Mutating a nanobody against a Bradyrhizobium IS66 family transposase

The target is an IS66 family transposase from Bradyrhizobium, possibly one domain of it.

Target sequence: MKDLRLRLEKLRSDARDFTLMSQQATDVEKRELFRRMADELAIEALELEQIVKQKGQSDPGEQHEVVEFKPSSQRKRG

Starting nanobody: QVQLQESGGGLVQPGGSLRLSCAASGFDFSYYGMSWVRQAPGEGREWVSYIGAFTGTTYYADSVKGRFTIARDNVKNTLYLLMDSLKSDDTAVYYCARPLSMKAVLGNLSAFDVWGQGTQVTVSS

Here is the predicted structure of the unmutated complex.
Amino acid sequence: MKDLRLRLEKLRSDARDFTLMSQQATDVEKRELFRRMADELAIEALELEQIVKQKGQSDPGEQHEVVEFKPSSQRKRG
Amino acid sequence: QVQLQESGGGLVQPGGSLRLSCAASGFDFSYYGMSWVRQAPGEGREWVSYIGAFTGTTYYADSVKGRFTIARDNVKNTLYLLMDSLKSDDTAVYYCARPLSMKAVLGNLSAFDVWGQGTQVTVSS
Repeated sequence: MKDLRLRLEKLRSDARDFTLMSQQATDVEKRELFRRMADELAIEALELEQIVKQKGQSDPGEQHEVVEFKPSSQRKRG
Repeated sequence: QVQLQESGGGLVQPGGSLRLSCAASGFDFSYYGMSWVRQAPGEGREWVSYIGAFTGTTYYADSVKGRFTIARDNVKNTLYLLMDSLKSDDTAVYYCARPLSMKAVLGNLSAFDVWGQGTQVTVSS
């Protein structure tokens, strides 16, 4: 558990660092790469945060890591 | 007791293919991004590839793009490196490594907190 919290903190820190590196990059290819890395790290952090929350409780807690807010009373397939 | 153990290295001819495996134990493998790193004789270690834990996004060093494929099997807690079109320059000890930071993909080798023992790949005619 403690290892996962440290991992989560690192993912968040890296996401911020790559965001700054993207903003400072003058080379278009590096700017795009760093932006993509920052976005992916932010997603990785959100996913890990849900895992850490669930493991810390041992209990579904409100269940799923994410609540979908599609008012699917309009279950729209298409 | 976090462990990474590589296997699948060997001698191959130029143009050949090889599949490396890395068995992970002692940690929740599916929650961590993973990397391959290699060290050619007499040289420093060079980052090779990375794969994300949740997104599955992959990154490759320019020297291996289009020839190597990183993959993971979270059920078997195993990381793979599929190597095609091997050249003599690919001769190295290949390490499985767990990155502490994504700065590892920029060549920052201090960004890895767990290393395997390595497996030798030799490409020779």

Nothing here is measured in a lab; all structures and effects on binding are computed predictions.

The first mutant combines F54K and Y59L. In the starting nanobody, Phe54 of CDR2 lies against target Glu44, Glu47 and Leu48, and Tyr59 against target Leu33 and Met37. The predicted effect on binding, judged against the start, is a large reduction. No reliable pose emerges. Losing aromatic packing is a plausible cause, though the two mutations cannot be separated.

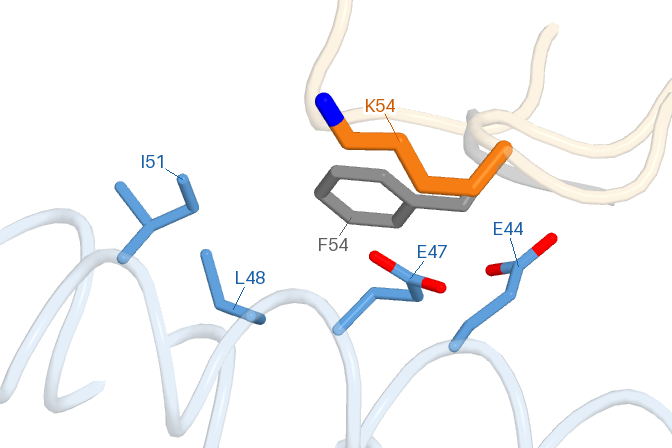
F54K near target Glu44, Glu47, Leu48 and Ile51, with the old side chain gray, the new one orange and target residues blue. These views use one predicted model apiece and draw its polar contacts as dashes; the text follows the consensus of the predictions, so the two can differ.

K103H changes a CDR3 lysine that forms a salt bridge with target Asp17 and rests against Asp17 and Phe18. Its modelled effect: probable improvement, so it becomes the current lead. His103 keeps the packing and hydrogen-bonds to Asp17, although binder Thr55 loses its bond to target Glu40 and binder Val105 leaves target Met37. A compact polar ring may suit the adjoining acid and aromatic better than a flexible chain.

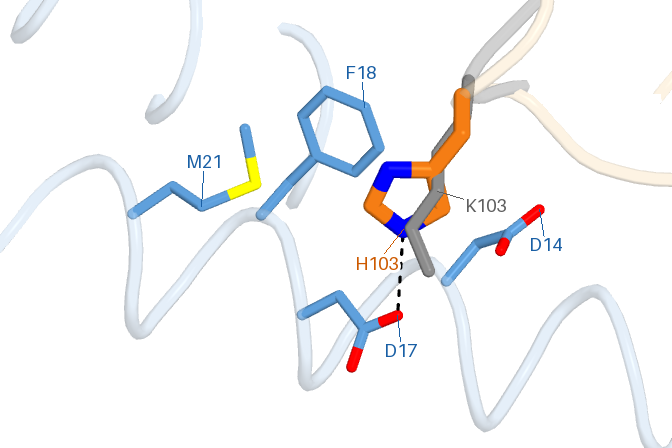
K103H beside target Asp14, Asp17, Phe18 and Met21.

The next mutant carries D28E, T57S, S101G and H103A. Binder Asp28 grazes target Leu4, while Thr57, Ser101 and His103 hydrogen-bond to target Glu40, Asp14 and Asp17, respectively. The computed effect on binding is strongly detrimental. The complex is too uncertain to inspect, but stripping polar side chains from CDR3 may leave the aspartates without partners.

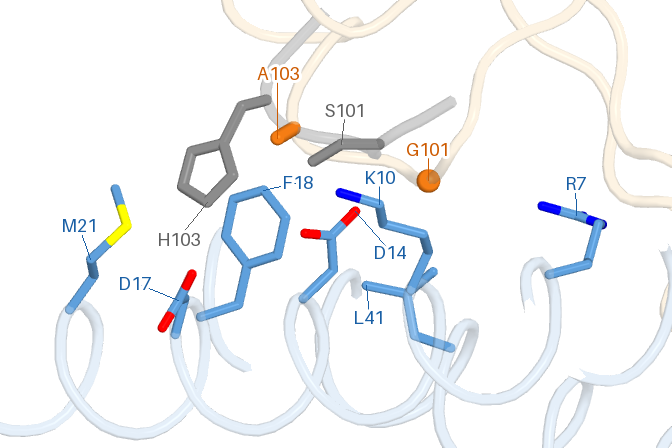
H103A and S101G near target Asp14, Asp17 and Phe18.

D28I, Y31P, Y59N and L106H span all three binder loops. Near Asp28 in CDR1, Tyr31 contacts target Leu4, Leu48, Ile51 and Lys55; Tyr59 covers target Leu33 and Met37, and Leu106 meets target Phe18. This mutant is dropped, as it is predicted to bind far worse. It has no dependable pose, perhaps because several hydrophobic contacts are disturbed together.

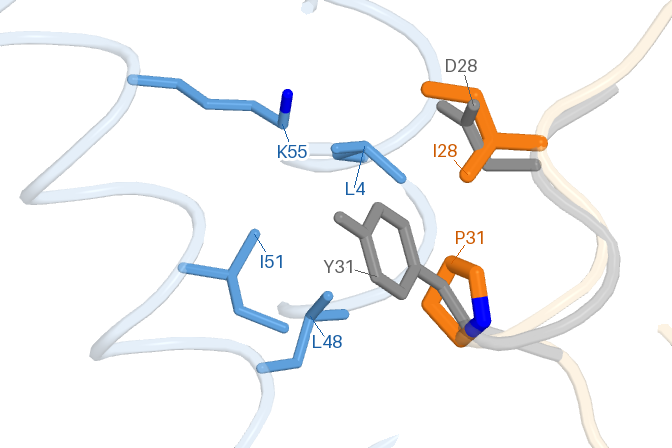
Y31P and D28I near target Leu4, Leu48, Ile51 and Lys55.

F54N, G56R, Y59V and S101N replace both contacting aromatics of CDR2, a glycine that skims target Glu44, and the serine bonded to target Asp14. Against the current lead, the expected effect on binding is a steep reduction. The nanobody's placement is unresolved; the smaller residues at 54 and 59 may cover the helix poorly.

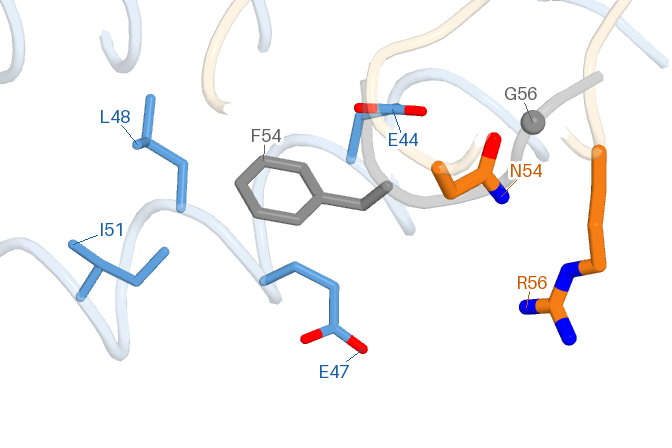
F54N and G56R near target Glu44, Glu47, Leu48 and Ile51.

Y31E, F54K, T57R and L100Q come together. Binder Tyr31 and Phe54 share target Leu48 and Ile51, Thr57 bonds to target Glu40, and Leu100 brushes target Arg7, Lys10 and Asp14. The prediction: probable impairment, and a large one. No trustworthy contacts can be read, but charges are likely poor substitutes for rings on a hydrophobic patch.

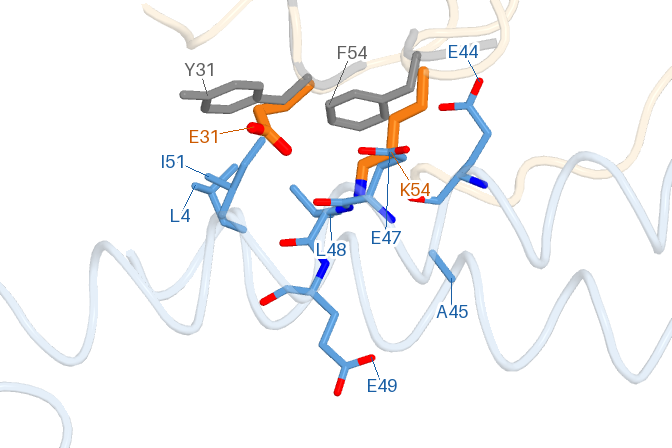
F54K and Y31E near target Leu4, Glu44, Leu48 and Ile51.

Y59R alone replaces the CDR2 ring lying on target Leu33 and Met37. Its modelled effect on binding is highly detrimental. Arg59 keeps Met37 and forms a salt bridge with target Glu40, but leaves Leu33 and approaches the positive target Arg36. The pose shifts, costing other binder residues contacts with target Lys55, Glu40 and Phe18. Repulsion and lost packing seem to outweigh the salt bridge.

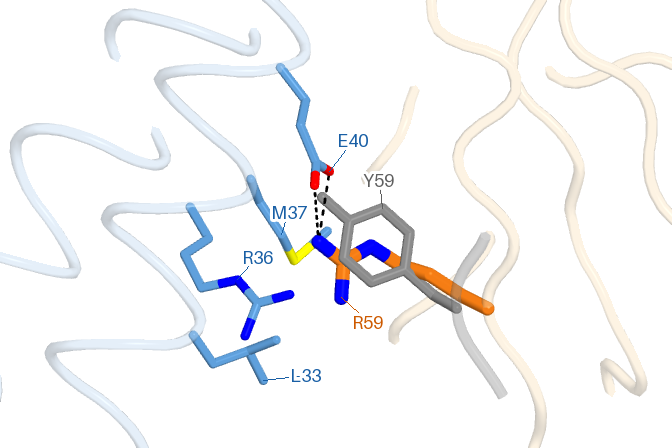
Y59R among target Leu33, Arg36, Met37 and Glu40.

T55K alters a CDR2 threonine that leans on target Ile43 and holds target Glu44 through both side chain and backbone. The mutant is set aside, with much weaker predicted binding. Lys55 retains only Ile43, and binder Ala53 and Phe54 also lose their backbone bonds to Glu44. That acid apparently needs a precisely arranged cradle of hydrogen bonds, which an opposite charge cannot replace.

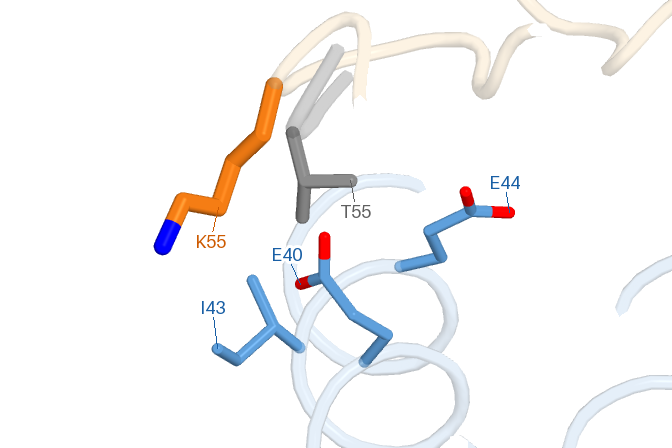
T55K beside target Glu40, Ile43 and Glu44.

G33A, T57S, S101T and M102P follow. Binder Gly33 lightly meets target Arg7, Thr57 bonds to target Glu40, and Ser101 and the Met102 backbone bond to target Asp14; Met102 also sits on target Phe18 and Leu41. Relative to the current lead, computed binding is greatly reduced. There is no reliable pose. Proline lacks a backbone NH and methionine's reach, so it may fail in both roles.

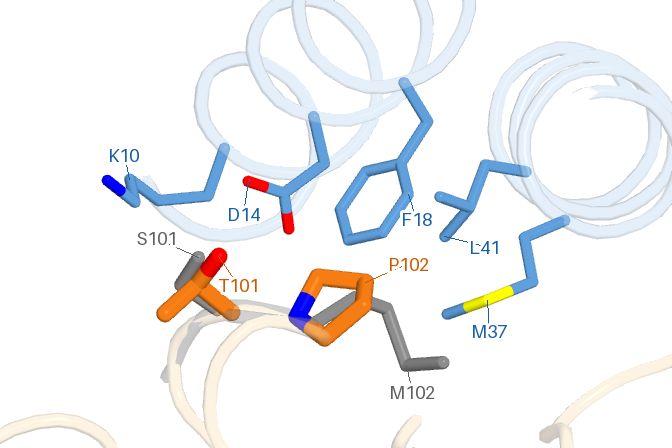
M102P and S101T near target Asp14, Phe18, Met37 and Leu41.

A53R, L100W, S101R and H103W affect the binder alanine whose backbone bonds to target Glu44, the loosely engaged Leu100, and the partners of target Asp14 and Asp17. The modelled result: probable severe impairment. The binding mode is uncertain. Every replacement is larger, so crowding is a reasonable guess.

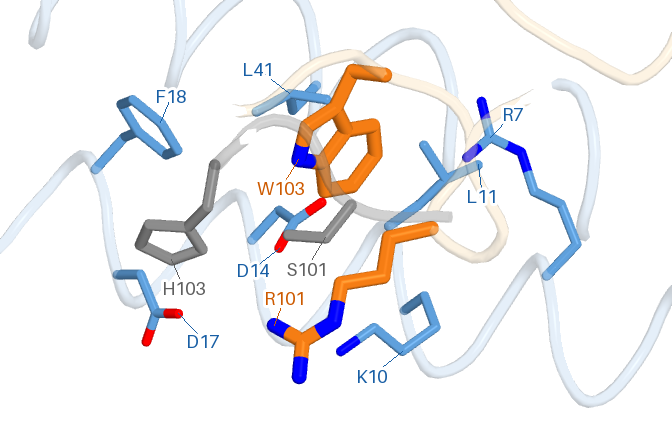
H103W and S101R near target Lys10, Asp14, Asp17 and Phe18.

T57S is next paired with F112I. Binder Thr57 touches and hydrogen-bonds to target Glu40, whereas Phe112 in CDR3 has no consistent target contact. The predicted effect on binding is neutral, and the current lead stays. Ser57 preserves the Glu40 contacts, and binder Val105 regains target Met37. The hydroxyl at 57 appears sufficient without threonine's methyl group.

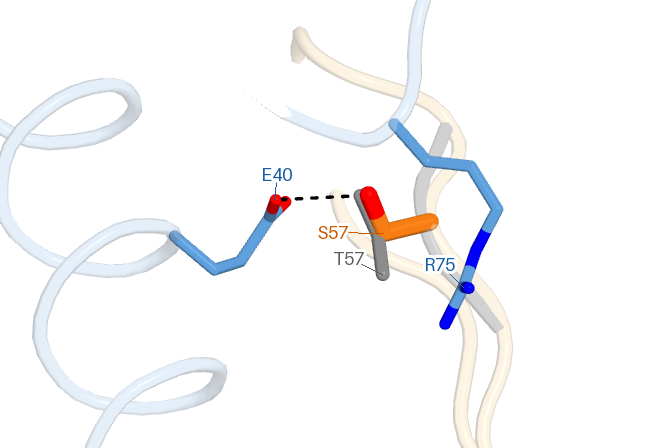
T57S with target Glu40 and Arg75.

H103R exchanges the histidine that bonds to target Asp17 and rests against Asp17 and Phe18. This mutant is dropped; it is expected to bind far worse. Arg103 makes a salt bridge with Asp17 but loses the packing, while binder Val105 picks up target Met37. Since lysine and histidine both reach Phe18, fit probably matters more here than charge.

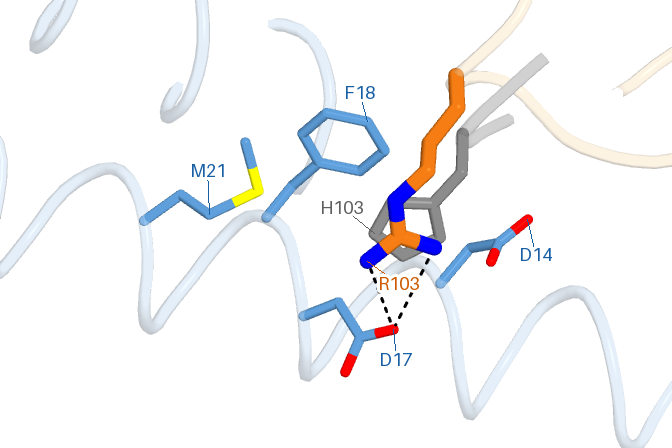
H103R beside target Asp14, Asp17, Phe18 and Met21.

T55K and M102V change the threonine holding target Glu44 and the methionine lying on target Phe18 and Leu41. Judged against the current lead, the predicted effect on binding is a large reduction. No clear pose forms. T55K is damaging by itself, so the valine's contribution is unknown.

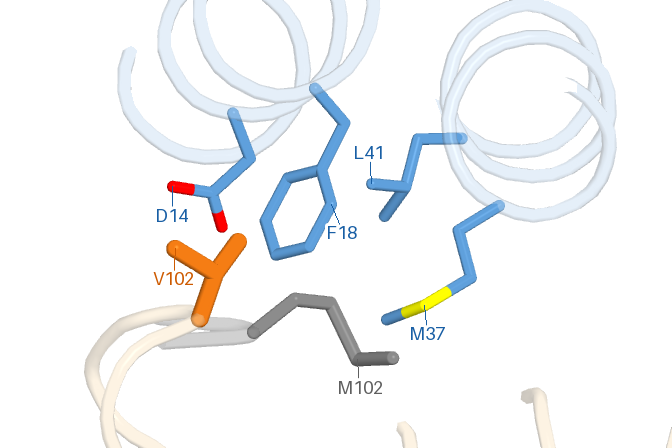
M102V near target Asp14, Phe18, Met37 and Leu41.

Another mutant joins G33A, T57S, N108D and F112I. Binder Gly33 grazes target Arg7 and Thr57 bonds to target Glu40; Asn108 and Phe112 in CDR3 make no lasting target contact. The computed outcome: probable improvement, and all four enter the current lead. The new residues engage the target much as the old ones do. Elsewhere, binder Thr55 regains target Glu40 and Val105 regains target Met37, while Tyr31 loses target Leu48. Because T57S with F112I is neutral, G33A or N108D is probably involved, perhaps through loop shape, but their own contacts do not explain the gain.

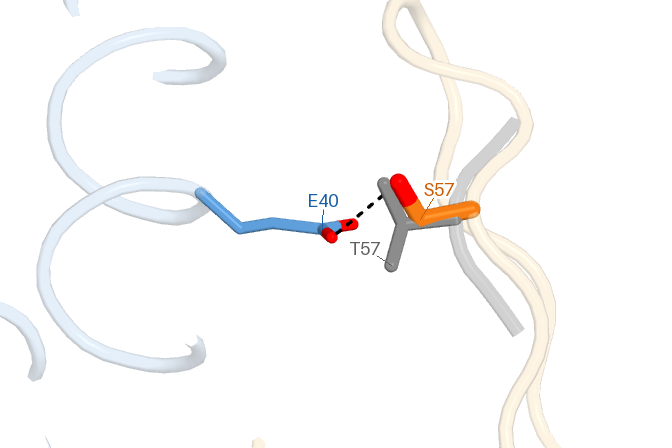
T57S beside target Glu40.

H103A now shortens, on its own, the binder side chain linking target Asp17 and Phe18. The modelled effect on binding is sharply detrimental. Ala103 loses Asp17 and scarcely reaches Phe18. Binder Met102 also loses its backbone bond to target Asp14, and Tyr59 leaves target Met37. New packing by binder Met102 and Leu106 does not compensate, suggesting that histidine helps seat the loop.

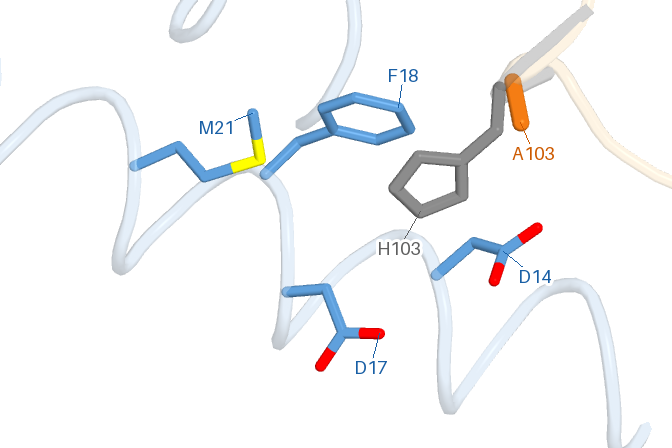
H103A beside target Asp14, Asp17, Phe18 and Met21.

Y31E, Y32E, A33E and S101D introduce acids. The binder's three CDR1 residues face target Leu4, Arg7, Ile51 and Lys55, while Ser101 touches target Lys10 and bonds to target Asp14. The mutant is discarded, with far poorer predicted binding. Its pose is unresolved. Despite the nearby basic residues, clustered acids may sacrifice packing, and binder Asp101 may repel Asp14.

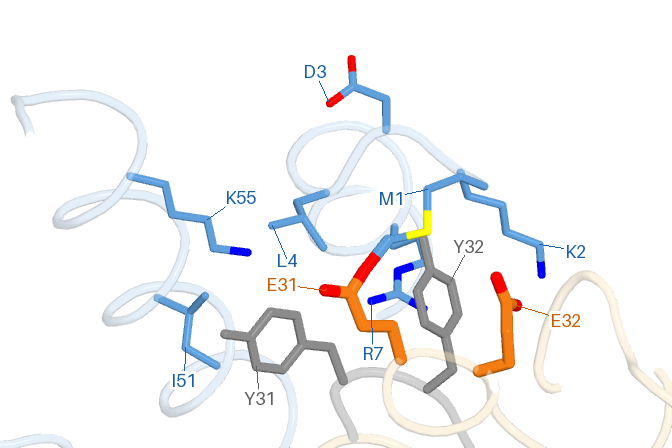
Y31E and Y32E near target Leu4, Arg7, Ile51 and Lys55.

Y31V, S57R, S101Y and H103M replace the ring on target Leu4, Ile51 and Lys55, along with hydrogen-bond partners of target Glu40, Asp14 and Asp17. Compared with the current lead, expected binding falls steeply. No convincing complex is found; lost hydrogen bonds and added bulk at the serine sites could both contribute.

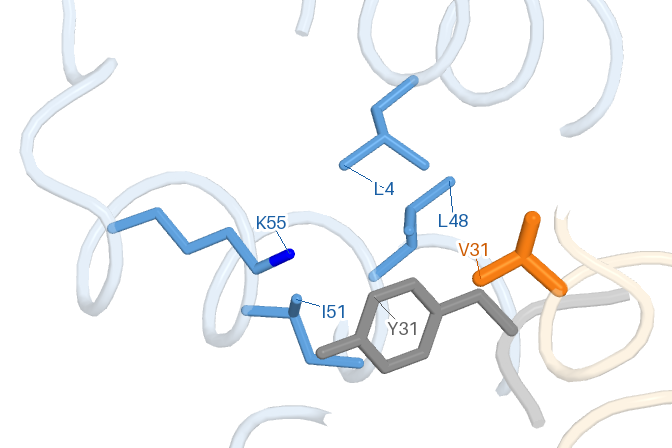
Y31V near target Leu4, Leu48, Ile51 and Lys55.

Y32A and P99I change a CDR1 tyrosine resting on target Leu4 and Arg7 and a CDR3 proline that only brushes Arg7. The prediction: probable improvement, and both are kept. Ala32 has no steady contact, but the Ile99 backbone hydrogen-bonds to Arg7. Binder Arg98 now lies against Arg7 despite their like charges, and Leu100 meets target Lys10. Binder Tyr31 and Thr55 lose bonds to target Arg7 and Glu40, respectively. Removing the tyrosine and proline may let Arg7 settle against CDR3, though neither mutation is tested alone.

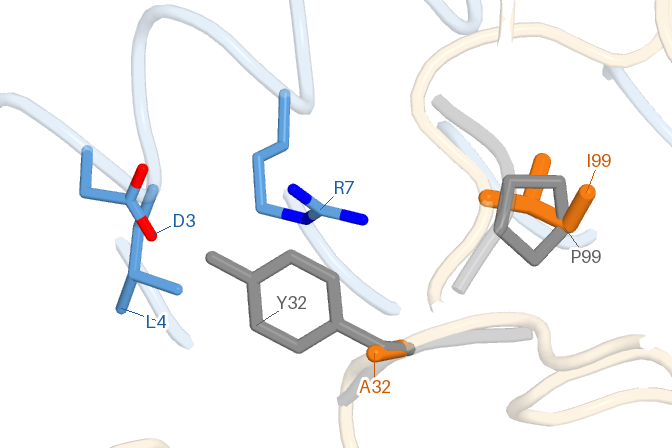
Y32A and P99I near target Asp3, Leu4 and Arg7.

This mutant is the best design overall and is predicted to bind far better than the start, with a confidently modelled interface. It carries Y32A, G33A, T57S, P99I, K103H, N108D and F112I.

Final nanobody: QVQLQESGGGLVQPGGSLRLSCAASGFDFSYAAMSWVRQAPGEGREWVSYIGAFTGSTYYADSVKGRFTIARDNVKNTLYLLMDSLKSDDTAVYYCARILSMHAVLGDLSAIDVWGQGTQVTVSS

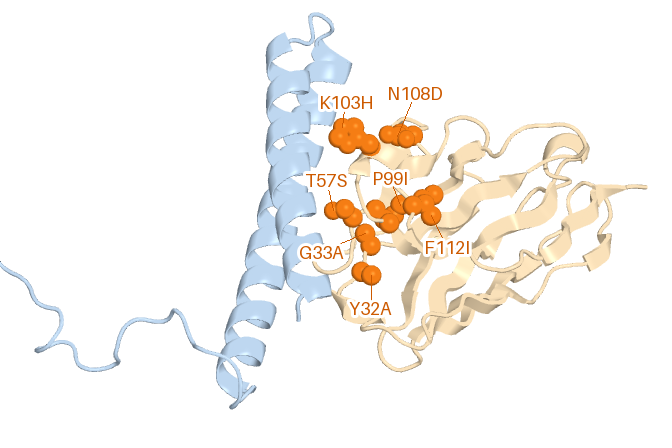
The final complex, with the target pale blue, the binder pale orange and side chains that differ from the start as orange spheres.

The predictions favor a binder that meets the acids on these target helices with compact polar groups and backbone hydrogen bonds. In CDR2, the backbone of positions 53 to 55 and the Thr55 hydroxyl hold target Glu44, while serine or threonine at 57 serves target Glu40. In CDR3, Ser101 and the Met102 backbone hold target Asp14. At 103, histidine spans target Asp17 and Phe18 and outperforms lysine, arginine and alanine. Target Arg7 is met by the binder's Ile99 backbone and a salt bridge from Asp113.

Around these bonds, the favored designs retain aromatic and hydrophobic side chains: Tyr31 on target Leu4 and Ile51, Phe54 on target Leu48 and Ile51, Tyr59 on target Leu33 and Met37, and Met102 and Leu106 around target Phe18.

The clearest things to avoid are lysine at 55, arginine at 59 or 103, and alanine at 103; even a new salt bridge is predicted to be a poor trade for close fit. Charges at 31 or 54, bulk at 101 and proline at 102 also look unfavorable, though that evidence comes only from combined mutations.